# Side-chain swaps in a nanobody against a DUF4304 protein

The target is a DUF4304 domain-containing protein from Flavobacteriales.

Target sequence: MKPNQYLFEKFKNLLNEEFSQEINKYEDGNHLTIADTGFWISVDDKELIIGFGLNHTHYNFDYDSMEDAIDTFFLLLTKKKKITDYSKGSRIFKTKVEIEVDNEELINLGTTATFPLKFWKKTELKTSYSNELLKTEKVTEQWKELINYAQHYV

Starting nanobody, numbered sequentially along the chain: QVQLVESGGGLVQPGGSLRLSCAASGSISGFNQMGWYRQAPGEQRESVASMNSDGETKYADSVKGRFTISRDNAKNTVALQMNSLKPEDTAVYYCHAVKPKFFDLGSYWGQGTQVTVSS

Backbone model:
Amino acid sequence: MKPNQYLFEKFKNLLNEEFSQEINKYEDGNHLTIADTGFWISVDDKELIIGFGLNHTHYNFDYDSMEDAIDTFFLLLTKKKKITDYSKGSRIFKTKVEIEVDNEELINLGTTATFPLKFWKKTELKTSYSNELLKTEKVTEQWKELINYAQHYV
Amino acid sequence: QVQLVESGGGLVQPGGSLRLSCAASGSISGFNQMGWYRQAPGEQRESVASMNSDGETKYADSVKGRFTISRDNAKNTVALQMNSLKPEDTAVYYCHAVKPKFFDLGSYWGQGTQVTVSS
Repeated sequence: MKPNQYLFEKFKNLLNEEFSQEINKYEDGNHLTIADTGFWISVDDKELIIGFGLNHTHYNFDYDSMEDAIDTFFLLLTKKKKITDYSKGSRIFKTKVEIEVDNEELINLGTTATFPLKFWKKTELKTSYSNELLKTEKVTEQWKELINYAQHYV
Repeated sequence: QVQLVESGGGLVQPGGSLRLSCAASGSISGFNQMGWYRQAPGEQRESVASMNSDGETKYADSVKGRFTISRDNAKNTVALQMNSLKPEDTAVYYCHAVKPKFFDLGSYWGQGTQVTVSS
């Protein structure tokens, strides 16, 4: 089993266990959302994708780190998030997700951007927040298992 | 693992310039934040300049207008241009990079390079 599929199935099993009635499945189970949270994951034959709202990161494990994907998945689940949307003419063209770490420090987890079609218009910012979805201690063992898998994968 | 190696420190007269460079042995495109800290003898380590993955920069008030941070992802380097140096800029300068981990802030430090501003 390719690492993108393996990690997706492990993430899917965890999400099903923790959020069962709140999980929506699409694409024959290859795309999952946690209802009303913005959190989603997706897989295809090449990539694992982890997203929050319009923000997302693509992981191809021929080039990308499995540990980075695992950490991003668990950080998005367990940390308070600040989401900044950038729009021109009511169309969002850029979105940034930052996590709040100890003592209110913000670390950028990812920025997704496209070309602003109405580039001549003033940029408007909208900030929103999302709380932790799970407590860190609740998923620590699953994180350890997956990190161990990633570290021994050859 | 990522290693950070500083270069460019030295002795300079007040009003002079130095350019510090930090080379990473792994890809810096995966870091969420990179920057420079400094520590003078008997003082706590303080942030000097930082740049996030979007290229947004922050500077300590004491260096604004004199120091400029830059990043070259293709060369896996981050640099600090230090102009109009003052004796109070004398310190060991450390390269710093951040990639958050689930349990902790994944924080990486260089060994430091000495900058001495003296007549």

All structures and binding outcomes here are computed predictions, not measurements.

## Phe102His/Phe103Met

Problem: Would Phe102His/Phe103Met likely compromise the binder's hold on the target?

Solution: Yes, the predicted hold is far weaker. In the starting binder, CDR3 residue Phe102 rests against target Phe74, Thr78, Thr136, Val139 and Trp143, while its backbone hydrogen-bonds to target Asp71. Its neighbour Phe103 lies against target Thr140 and Trp143. The variant cannot be placed reliably, perhaps because this largely nonpolar patch is less well covered. The starting binder remains the best design so far.

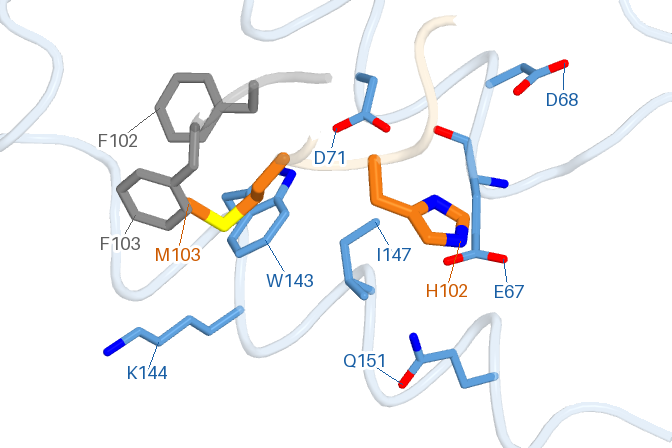
Phe102His/Phe103Met is laid onto the earlier pose, with old side chains gray, new ones orange and target residues, including Asp71 and Trp143, blue. Dashes in these pictures mark polar contacts in a single prediction; the text goes by what most predictions agree on, which may be fewer bonds.

## Val98Tyr/Lys101Tyr

Problem: Does Val98Tyr/Lys101Tyr reduce the binder's affinity for the target?

Solution: Yes, predicted affinity falls sharply. In CDR3, Val98 originally touches target Ile107, and Lys101 leans on target Asp71. With the tyrosines, no dependable binding arrangement emerges. Added bulk or lost positive charge could be responsible, and neither swap is kept.

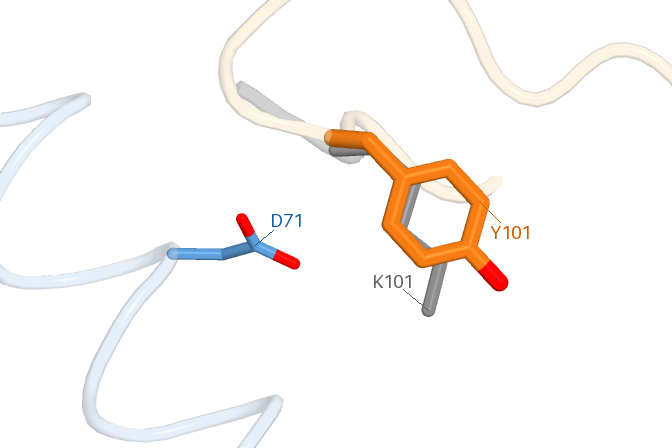
Lys101Tyr is shown beside target Asp71.

## Asn32Asp/Phe102Tyr/Phe103Leu

Problem: How does binding shift, if at all, with Asn32Asp/Phe102Tyr/Phe103Leu?

Solution: Predicted binding shifts downward. Asn32, in CDR1, sits against target Asn108 and hydrogen-bonds to its backbone. Aspartate removes a hydrogen-bond donor and adds charge, while the other swaps alter the rings facing target Trp143. The variant's placement is uncertain, leaving the cause open, and it is dropped.

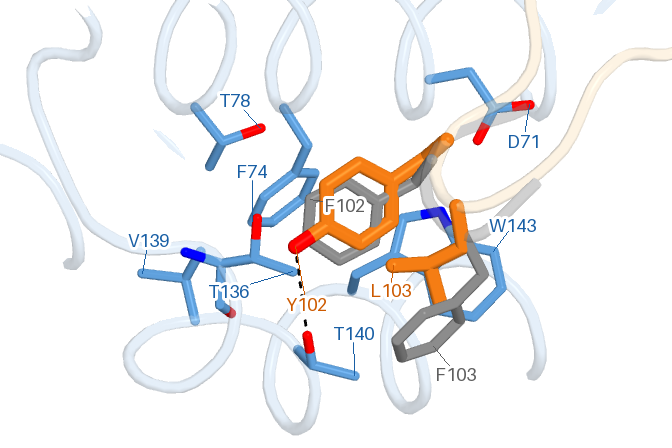
Phe102Tyr/Phe103Leu appears with target residues including Phe74, Thr140 and Trp143.

## Asn32Leu/Pro100Met/Phe102Ile

Problem: Would Asn32Leu/Pro100Met/Phe102Ile likely loosen the binder's hold?

Solution: Yes, the modelled hold loosens greatly. Leucine cannot make the side-chain hydrogen bonds of Asn32, and isoleucine lacks the broad ring of Phe102. Flexible methionine replaces a rigid CDR3 proline that nestles against target Ile99 and Ile107. Any of these could matter, as the new contacts cannot be established. None carries forward.

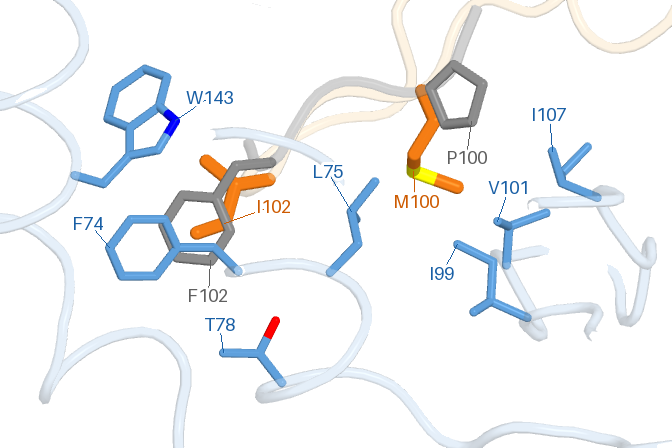
Pro100Met/Phe102Ile is drawn with target residues including Phe74, Ile99, Ile107 and Trp143.

## Asn32Gly/Leu105Phe

Problem: Does Asn32Gly/Leu105Phe lower affinity for the target?

Solution: Yes, it lowers computed affinity. Glycine removes the binder side chain that meets target Asn108. Phenylalanine enlarges CDR3 residue Leu105, which only grazes target Glu105 and Ile107. The variant has no trustworthy pose, so a lost hydrogen bond and crowding are only possible explanations. Both swaps are discarded.

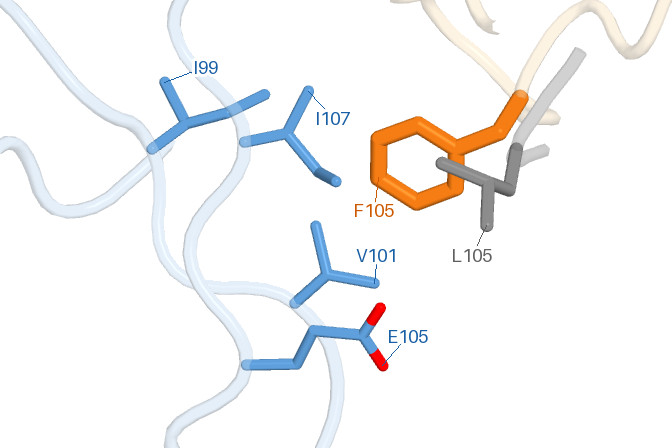
Leu105Phe is shown near target Ile99, Val101, Glu105 and Ile107.

## Asn32Val/Ser53Gln/Pro100Met

Problem: Which way, if any, does binding move with Asn32Val/Ser53Gln/Pro100Met?

Solution: It is predicted to move downward. Valine gives up the amide facing target Asn108, glutamine lengthens a CDR2 serine that just brushes the same residue, and methionine replaces the proline beside target Ile99 and Ile107. Where this variant sits is unclear, and no single swap can be blamed. It is set aside.

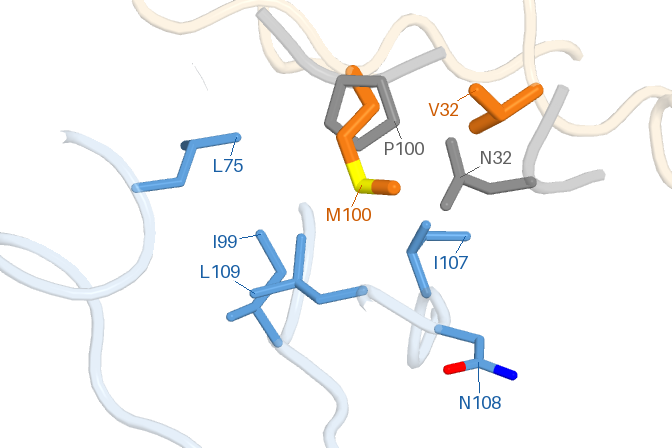
Asn32Val/Pro100Met appears with target residues including Ile99, Ile107 and Asn108.

## Asn32Gln/Asp54Glu/Phe102Tyr

Problem: Is Asn32Gln/Asp54Glu/Phe102Tyr likely to compromise the binder's grip?

Solution: Yes, a much weaker grip is expected. Asp54, in CDR2, hydrogen-bonds to target Asn108 and Thr111. Lengthening it and binder Asn32 may misalign their polar ends, while tyrosine adds a hydroxyl to a closely surrounded ring. No reliable pose confirms these ideas, but even conservative swaps can be costly together. None is retained.

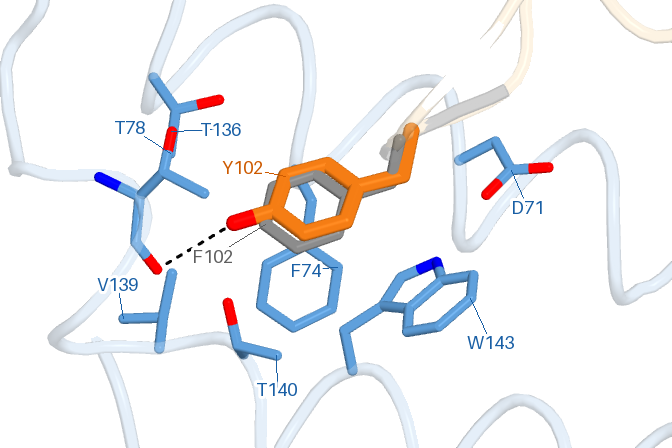
Phe102Tyr is drawn among target residues including Phe74, Thr78, Thr136 and Trp143.

## Ser53Glu/Lys101Tyr/Phe102Leu

Problem: Does Ser53Glu/Lys101Tyr/Phe102Leu reduce affinity?

Solution: Yes, predicted affinity drops. Binder Leu102 still meets target Phe74, Thr78, Thr136 and Trp143, but loses contact with Val139 and the backbone hydrogen bond to Asp71. Binder Tyr101 merely skims target Asp71 and Leu75, and binder Glu53 only brushes target Asn108, Leu109 and Gly110. A new hydrogen bond from binder Ser29 to target Asp68 apparently cannot compensate, and the variant is dropped.

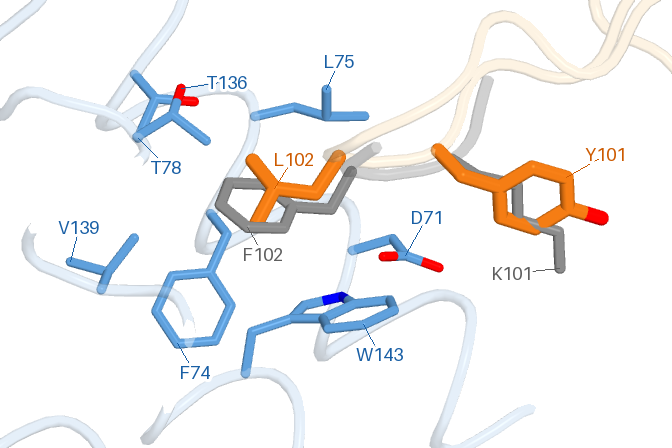
Lys101Tyr/Phe102Leu is shown with target residues including Asp71, Phe74, Leu75 and Trp143.

## Lys101Met

Problem: How does binding shift, if at all, with Lys101Met?

Solution: Modelled binding shifts downward. The binder's lysine lies against target Asp71, whereas the methionine variant cannot be positioned with confidence. Methionine is similarly long but neutral, suggesting that positive charge helps beside this acidic residue. That also fits the variants containing Lys101Tyr. The starting binder is still the best design so far.

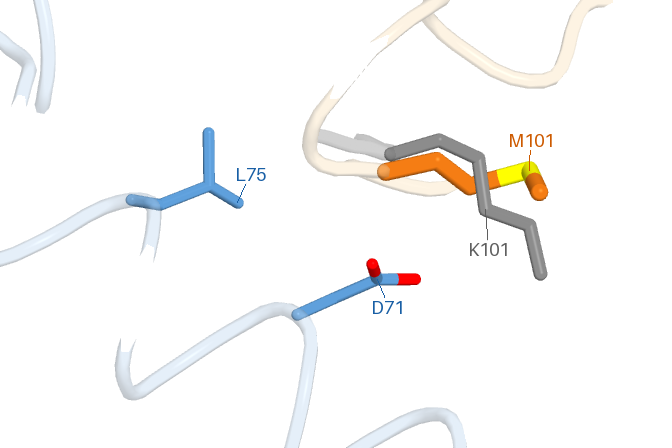
Lys101Met appears beside target Asp71 and Leu75.

## Gly30Arg/Phe103Ile

Problem: Would Gly30Arg/Phe103Ile likely compromise the binder's hold?

Solution: Unlikely; the hold is predicted to tighten. Position 30, in CDR1, makes no lasting target contact as glycine or arginine. Binder Ile103 stays against target Trp143 but leaves Thr140, which binder Phe102 now reaches. Binder Ser29 also gains a hydrogen bond to target Asp68. The smaller isoleucine may let the neighbouring ring settle better, though arginine could contribute indirectly. With both swaps, this becomes the best design so far.

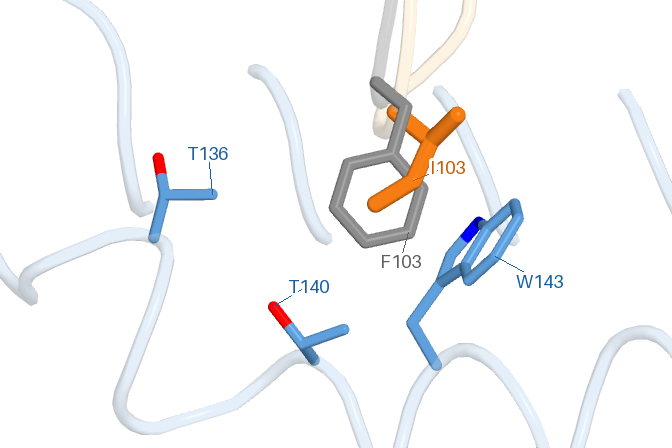
Phe103Ile is drawn with target Thr136, Thr140 and Trp143.

## Asn52Glu

Problem: Does Asn52Glu reduce the binder's affinity?

Solution: No, it raises predicted affinity. Asn52, in CDR2, hardly reaches target Asn108. The longer, negatively charged glutamate hydrogen-bonds to that residue and forms a salt bridge with target Lys96. These gains seem to outweigh any repulsion from nearby target Glu98. The swap joins Gly30Arg/Phe103Ile in the best design so far.

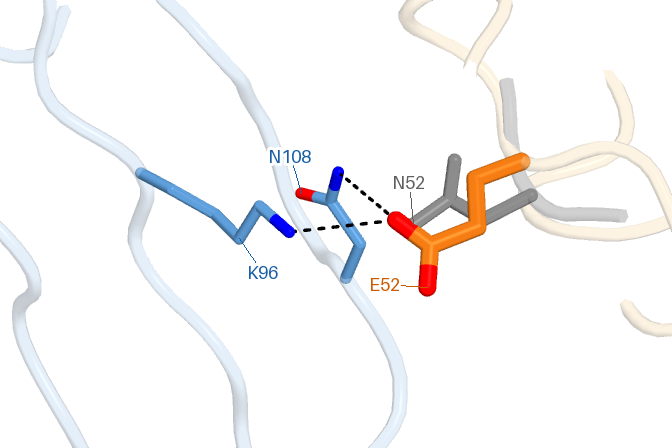
Asn52Glu is shown with target Lys96 and Asn108.

## Phe102His

Problem: What happens to binding, if anything, with Phe102His alone?

Solution: Computed binding falls steeply. Binder Phe102 now touches target Phe74, Thr78, Thr136, Val139, Thr140 and Trp143, while the histidine variant finds no convincing placement. Histidine is aromatic but smaller and more polar, so a ring alone appears insufficient for this patch. Phenylalanine stays.

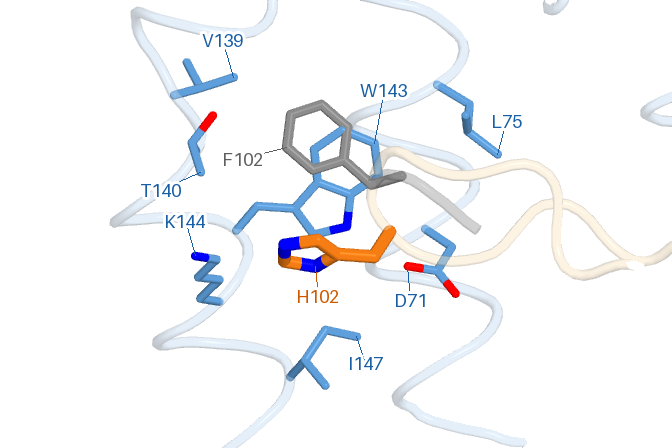
Phe102His appears with target residues including Asp71, Val139, Thr140 and Trp143.

## Phe102Gly

Problem: Would Phe102Gly likely weaken the binder's hold?

Solution: Yes, the predicted hold weakens severely. Glycine removes the whole side chain lying against target Phe74, Trp143 and their neighbours, and the binder's position becomes uncertain. Together with the histidine result, this suggests that large nonpolar bulk anchors the loop. The best design so far is unchanged.

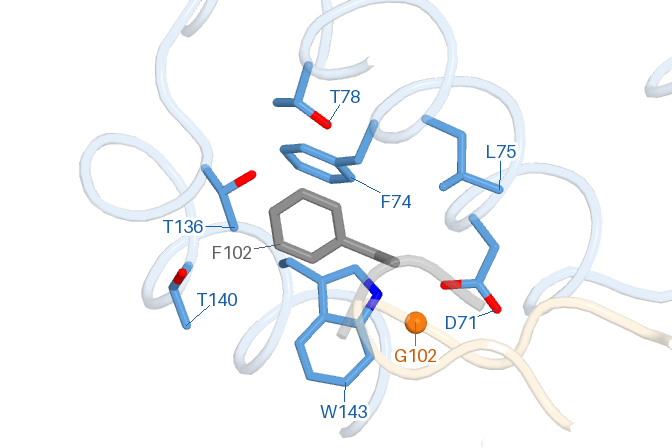
Phe102Gly is laid onto the earlier pose among target residues including Phe74, Thr78 and Trp143.

## Pro100Ala/Asp104Ser/Leu105Thr

Problem: Does Pro100Ala/Asp104Ser/Leu105Thr lower affinity for the target?

Solution: No, modelled affinity rises. In CDR3, Ala100 keeps proline's contact with target Ile107 but not Ile99. Position 105, which by now rests on target Val101 as leucine, meets Ile107 instead as threonine. Position 104 has no persistent contact before or after. Binder Asn32 also comes against target Ile107, while binder Val98 leaves it. Smaller side chains may let the loops fit better around this isoleucine, but no swap can be credited alone. All three enter the best design so far.

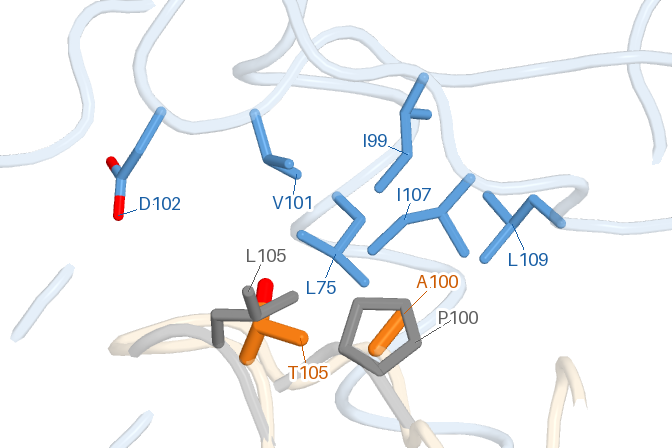
Pro100Ala/Leu105Thr is drawn with target residues including Ile99, Val101 and Ile107.

## Ala100Ser

Problem: How does binding shift, if at all, with Ala100Ser?

Solution: Predicted binding shifts far downward. The binder's serine touches target Ile107 just as alanine does, so the contacts do not explain the loss. One possibility is that a hydroxyl is poorly accommodated on this nonpolar surface. Alanine is kept.

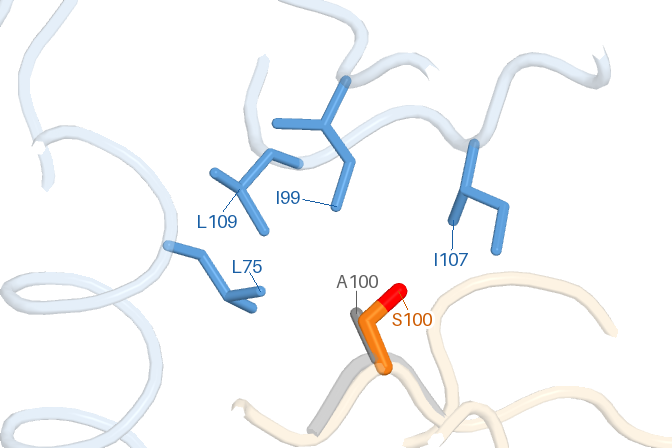
Ala100Ser is shown with target Leu75, Ile99, Ile107 and Leu109.

## The overall best design

The best design carries Gly30Arg/Asn52Glu/Pro100Ala/Phe103Ile/Asp104Ser/Leu105Thr and is predicted to bind far better than the starting nanobody.

Its sequence is: QVQLVESGGGLVQPGGSLRLSCAASGSISRFNQMGWYRQAPGEQRESVASMESDGETKYADSVKGRFTISRDNAKNTVALQMNSLKPEDTAVYYCHAVKAKFISTGSYWGQGTQVTVSS

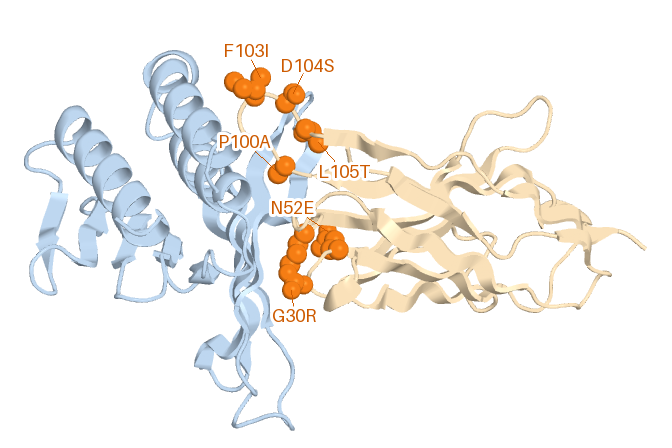
The whole final complex shows the target in pale blue and the binder in pale orange, with side chains that differ from the start as orange spheres.

## What this target wants from a binder

The predictions favor phenylalanine at binder position 102, set against the target's helical patch around Phe74 and Trp143. Histidine and glycine are each very costly there, while tyrosine, isoleucine and leucine appear only in losing combinations. Position 103 need not be aromatic, since isoleucine serves when introduced with Gly30Arg.

Around target Ile107, they favor compact binder residues, Ala100 and Thr105, as a set with Ser104. Serine is one to avoid at position 100, and methionine there occurs only in variants with weaker predicted binding.

At the polar contacts, they favor complementary charges and hydrogen bonds. Binder Glu52 and Glu56 pair with target Lys96, and binder Ser29 and Lys99 engage target Asp68. Lysine is preferred to methionine at binder position 101. Binder Asn32 and Asp54 hydrogen-bond to the target strand carrying Asn108 and Thr111. These short polar side chains look worth keeping, although the evidence against replacing them comes only from combined swaps.